Biochemist: The target is an alphaproteobacterial nucleotidyltransferase: MTTPPNDVYAREVVMARVGHLIRRKQREIERITRILRAFFDPSQVQAPEPGQIKRIILIGPYARRTWYEDSRTIDFSDYELWIVVNHPLFTDERCWQRARDVIRSELGDRCAVDLEIYAKSDIRVAKAERDTFILDRIEAGITLHRSSRDAPLAARGGGRART

The starting design is a 79-residue minibinder: RRRRRRRRSSDDDTDREAFLFLFQIYNKLEFDYRLSRRRAALSGSSRDAEELRLLRELMKLLRAEMRRYFDDYDARRSS

The predicted pose of the binder on its target:
Amino acid sequence: MTTPPNDVYAREVVMARVGHLIRRKQREIERITRILRAFFDPSQVQAPEPGQIKRIILIGPYARRTWYEDSRTIDFSDYELWIVVNHPLFTDERCWQRARDVIRSELGDRCAVDLEIYAKSDIRVAKAERDTFILDRIEAGITLHRSSRDAPLAARGGGRART
Amino acid sequence: RRRRRRRRSSDDDTDREAFLFLFQIYNKLEFDYRLSRRRAALSGSSRDAEELRLLRELMKLLRAEMRRYFDDYDARRSS
Repeated sequence: MTTPPNDVYAREVVMARVGHLIRRKQREIERITRILRAFFDPSQVQAPEPGQIKRIILIGPYARRTWYEDSRTIDFSDYELWIVVNHPLFTDERCWQRARDVIRSELGDRCAVDLEIYAKSDIRVAKAERDTFILDRIEAGITLHRSSRDAPLAARGGGRART
Repeated sequence: RRRRRRRRSSDDDTDREAFLFLFQIYNKLEFDYRLSRRRAALSGSSRDAEELRLLRELMKLLRAEMRRYFDDYDARRSS
């Protein structure tokens, strides 16, 4: 039922990309990422999904490398995640309430998570309008997950596609 | 004279709301499925195994319906 190679590599990628954080924070971020992917990853259920997470990006204090110096506020600092989805329908809050509930249940109230959901079209508009608020945060953020579904189907199984 | 914005058809609104409604149900079932799977693994009972099988079947049917509404909605927005 599982697809172990992808899940193992995904966990290792997240842990490496937040390697500047203490181990507890690394594990919490990996767990949040895994929960979010599970709501939109059909490999667990062996059926196609209409929705797709394109990117999960860590932003805010945990993405910046200068605040993580034993501040007591670390235990109460929110994890700030931006999620890029394939279609505007999935930006509706009704799509994310269960994911928020599961994160709270598994990580507890002390691990507050702030999710902001953008469609790919929102990012495209931001680029066209040169909206530096969105673009700078994406650039400074740490990509925790990037879907391979953006690649052409033939390139999906062969590794990276040639441009 | 103000040009009226093109309105979505009532079919667009219906497909959108149907999709979102089913999506919320799917997410609840997905969560329940994961809990039921863990319970069935721990108990080994035939009742838990049957519940898990039923949830899996419901999720497959629900996903097919969600896909139909999504495709219909997306096609009309693209035309």

Where do they meet?

Structural biologist: Two binder helices cover a site with hydrophobic target residues such as F39, F40, P50, L89, F90 and C95, alongside polar E49, H87, D92 and R94. The structures are computed, and every effect on binding is a prediction rather than a measurement.

Biochemist: What does D74I do in the binder's second helix?

Structural biologist: It is predicted to bind worse. D74 hydrogen-bonds to the target's H87, which isoleucine's side chain cannot do. The variant cannot be placed reliably, so blaming that bond is an inference.

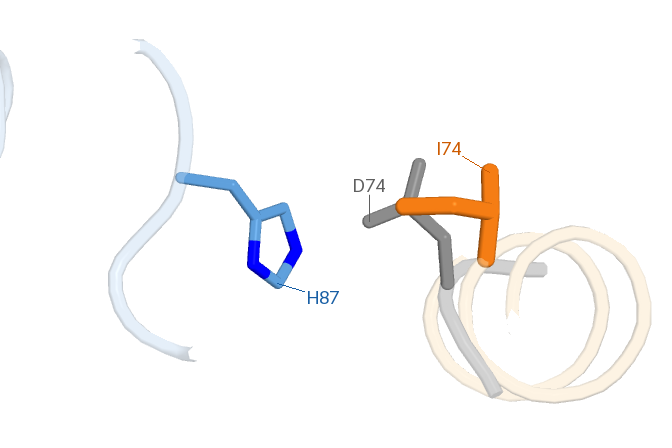
D74I overlaid on the earlier pose near target H87, with the old side chain gray, the new one orange and target residues blue. Only one of the repeated predictions is pictured each time, with dashes for its possible hydrogen bonds; the description keeps to bonds found in a majority of the models.

Biochemist: And F70M, one turn away?

Structural biologist: That is a predicted gain, and it becomes the incumbent. F70 lies against the target's P50, H87, L89 and F90. Methionine gives up L89, keeps the rest and adds a backbone hydrogen bond with H87. A flexible chain may fit here more comfortably than a rigid ring.

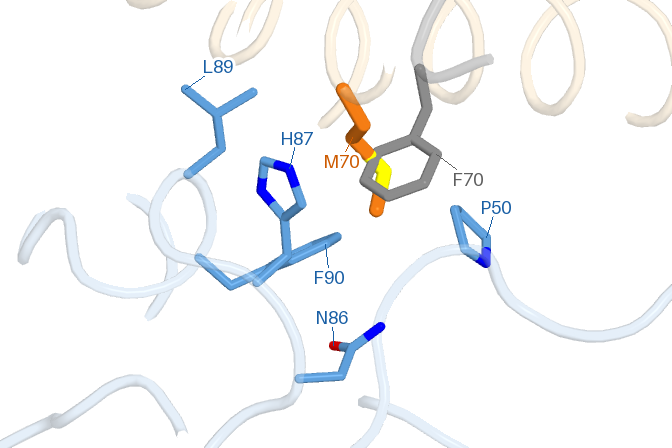
F70M among target P50, H87, L89 and F90.

Biochemist: How about M70Y?

Structural biologist: It is far less likely to bind, by the model. No dependable arrangement emerges to compare with methionine's. Tyrosine restores the ring and adds a hydroxyl, which may be hard to accommodate beside the target's P50 and F90.

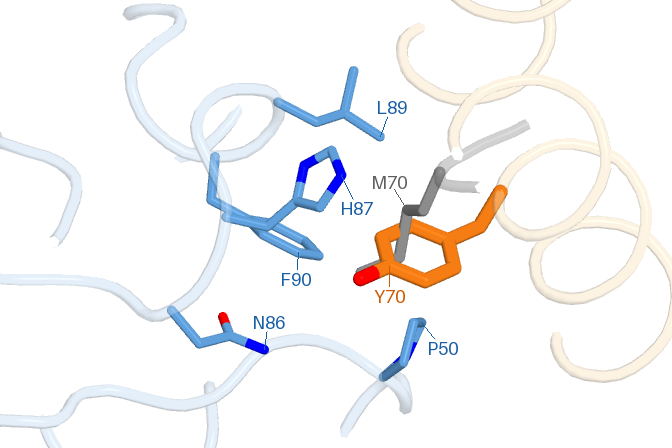
M70Y with target P50, H87, L89 and F90.

Biochemist: What about F23T in the first helix?

Structural biologist: A large predicted loss. F23 nestles against the target's F40, F90 and C95. Threonine is small and polar, and probably leaves that greasy patch unfilled, though the variant's placement is too uncertain to tell.

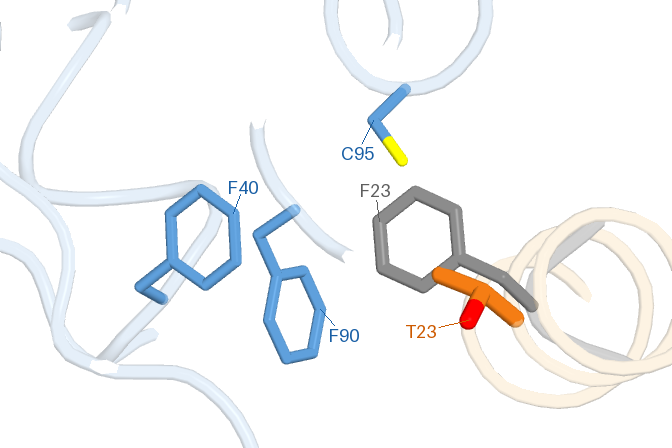
F23T overlaid on the earlier pose beside target F40, F90 and C95.

Biochemist: And M70P?

Structural biologist: It is predicted to bind much worse, with no trustworthy structure of the complex. Proline lacks methionine's reach toward the target's P50 and F90, and without an amide hydrogen it likely disrupts the helix.

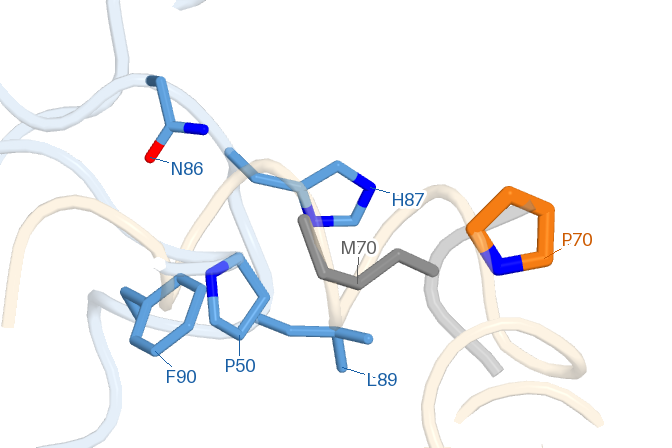
M70P overlaid on the earlier pose near target P50, H87 and F90.

Biochemist: What happens with R37V in the first helix?

Structural biologist: Predicted binding is about the same. Neither side chain keeps a steady hold on the target. Elsewhere, the binder's R67 gains a salt bridge to target E49, without evident benefit. The incumbent stays.

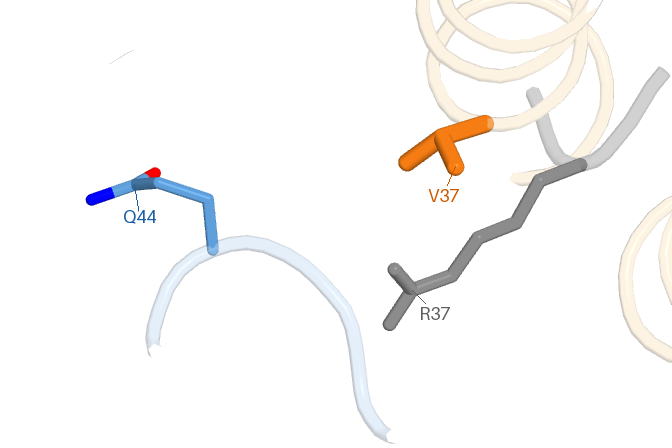
R37V near target Q44.

Biochemist: And its neighbor, with R38N?

Structural biologist: Again, no real change is predicted. Neither arginine nor asparagine engages the target consistently, so this charge seems dispensable.

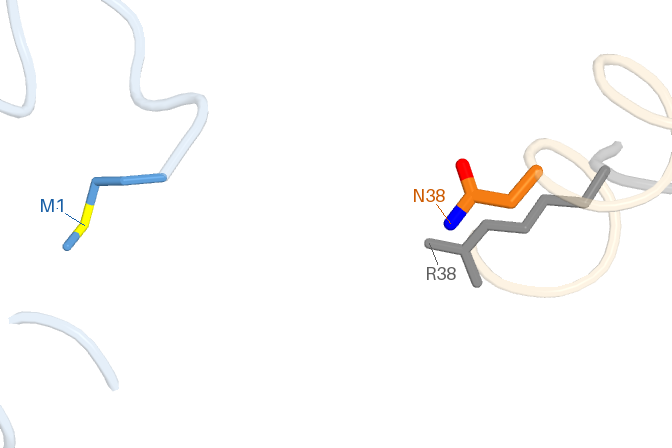
R38N with target M1.

Biochemist: What does R67Y do in the second helix?

Structural biologist: It is more likely to bind, by the model, and joins M70 in the incumbent. R67 only grazes the target's P50. Tyrosine rests against that proline and hydrogen-bonds to the backbone of P48 and E49. Its ring and hydroxyl appear to suit a loop offering both a nonpolar surface and exposed peptide groups.

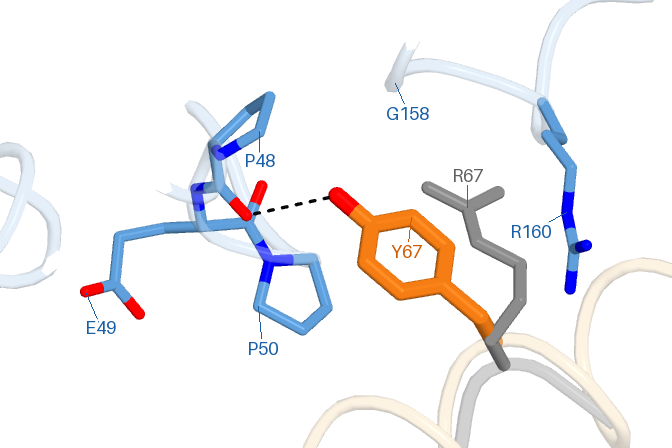
R67Y beside target P48, E49 and P50.

Biochemist: How does R37K compare?

Structural biologist: It comes out about level in the prediction and is not kept. In this incumbent, R37 hydrogen-bonds to the target's Q44, while lysine finds no lasting partner. That bond apparently contributes little.

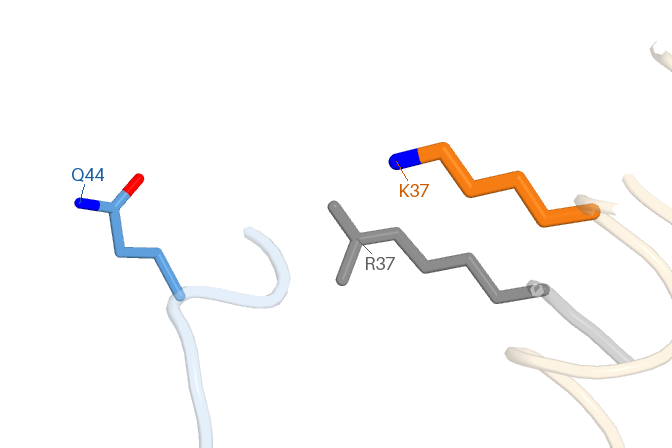
R37K near target Q44.

Biochemist: And Y73M in the second helix?

Structural biologist: A predicted loss. Y73 covers the target's H87, P88 and L89, whereas methionine reaches only H87 and L89. A broad aromatic face may suit this surface better than a slender chain.

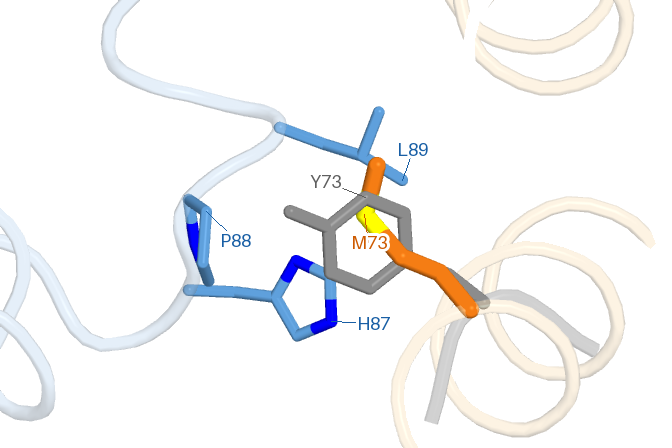
Y73M against target H87, P88 and L89.

Biochemist: What about L20H in the first helix?

Structural biologist: The model sees little difference, so leucine stays. Both side chains lie against the target's D92 and R94, and that charged setting may be why a polar ring is tolerated.

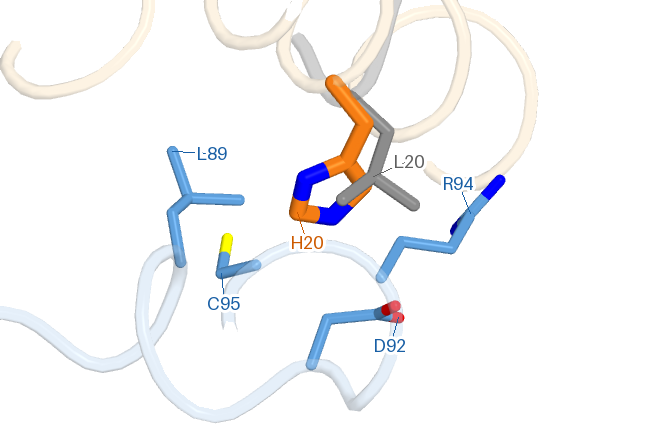
L20H near target D92, R94 and C95.

Biochemist: What does D74I do in the present incumbent?

Structural biologist: It is predicted to bind far worse. Isoleucine touches the target's H87 and P88, but the hydrogen bond to H87 disappears and the binder shifts. Binder Y26 also loses its hydrogen bond to target E49, and binder M66 its contact with target F90. The aspartate may help hold the whole interface in register.

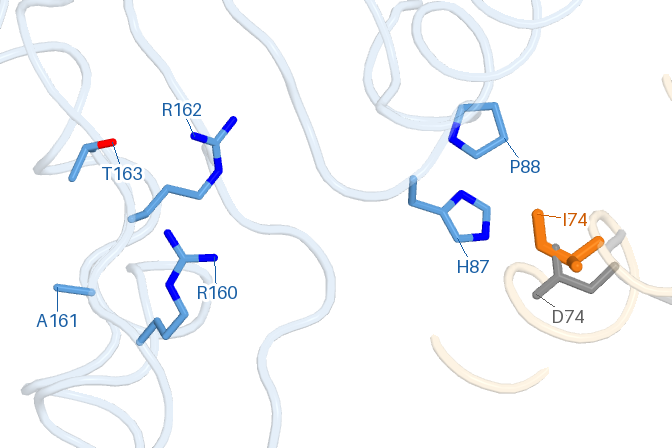
D74I with target H87 and P88.

Biochemist: And E30S in the first helix?

Structural biologist: This variant is predicted to bind better and becomes the incumbent. E30 puts a negative charge close to the target's E49. Serine merely brushes target Q44, so the benefit probably comes from relieving repulsion.

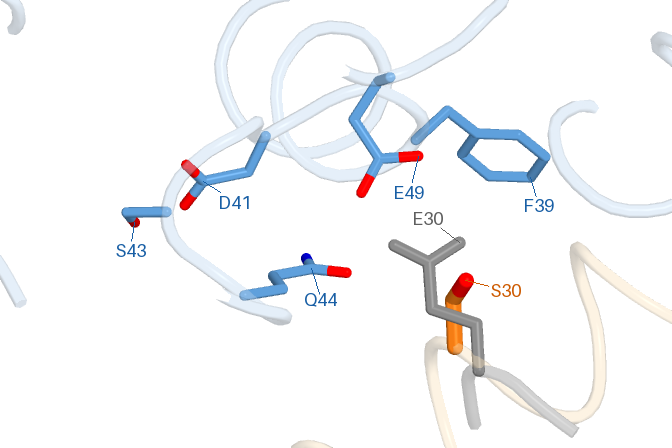
E30S near target Q44 and E49.

Biochemist: How does L20V fare?

Structural biologist: It brings a predicted gain and is carried forward. In this incumbent, leucine contacts the target's R94 and C95, while valine contacts D92 and R94. Binder Q24 gains a hydrogen bond to the R94 backbone, and binder F31 loses touch with target R98. The shorter side chain may let the helix settle differently than leucine or histidine allows.

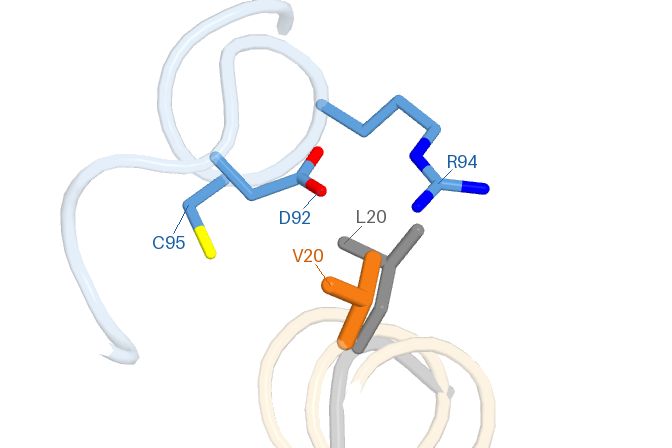
L20V beside target D92, R94 and C95.

Biochemist: And Y73W?

Structural biologist: Predicted binding is essentially unchanged, so tyrosine remains. Tryptophan keeps the target's H87 and L89 but loses P88. Methionine loses P88 too, so that contact alone cannot explain their different outcomes. Aromatic character may matter more.

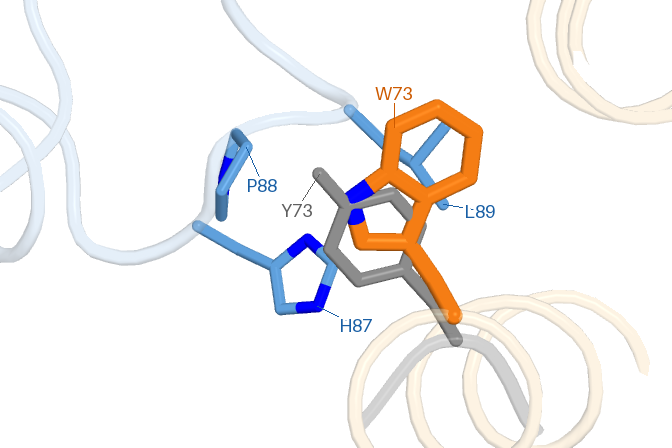
Y73W against target H87, P88 and L89.

Biochemist: Which design is best overall?

Structural biologist: The one carrying L20V/E30S/R67Y/F70M. It has a confidently modelled interface and is predicted to bind far better than the start: RRRRRRRRSSDDDTDREAFVFLFQIYNKLSFDYRLSRRRAALSGSSRDAEELRLLRELMKLLRAEMYRYMDDYDARRSS

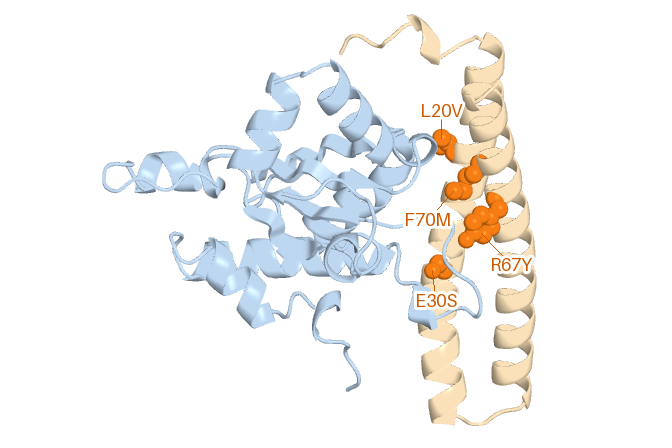
The final complex, with the target pale blue, the binder pale orange and side chains that differ from the start as orange spheres.

Biochemist: So what does this target want from a binder?

Structural biologist: The predictions favor a hydrophobic center, with the binder's F23 against target F40, F90 and C95, and flexible M70 against target P50, H87 and F90. Around it, they favor tyrosine at binder position 67 for the target's P48 to P50 loop, an aromatic at 73 over target H87 and L89, aspartate at 74 to hydrogen-bond with H87, and compact valine at 20. Binder R16 and E17 form salt bridges with target D92 and R94, though no variant tests them, and positions 37 and 38 seem tolerant. The predictions argue against a negative charge at binder position 30 near target E49, threonine at 23, tyrosine or proline at 70, methionine at 73, and isoleucine in place of the hydrogen-bonding aspartate at 74.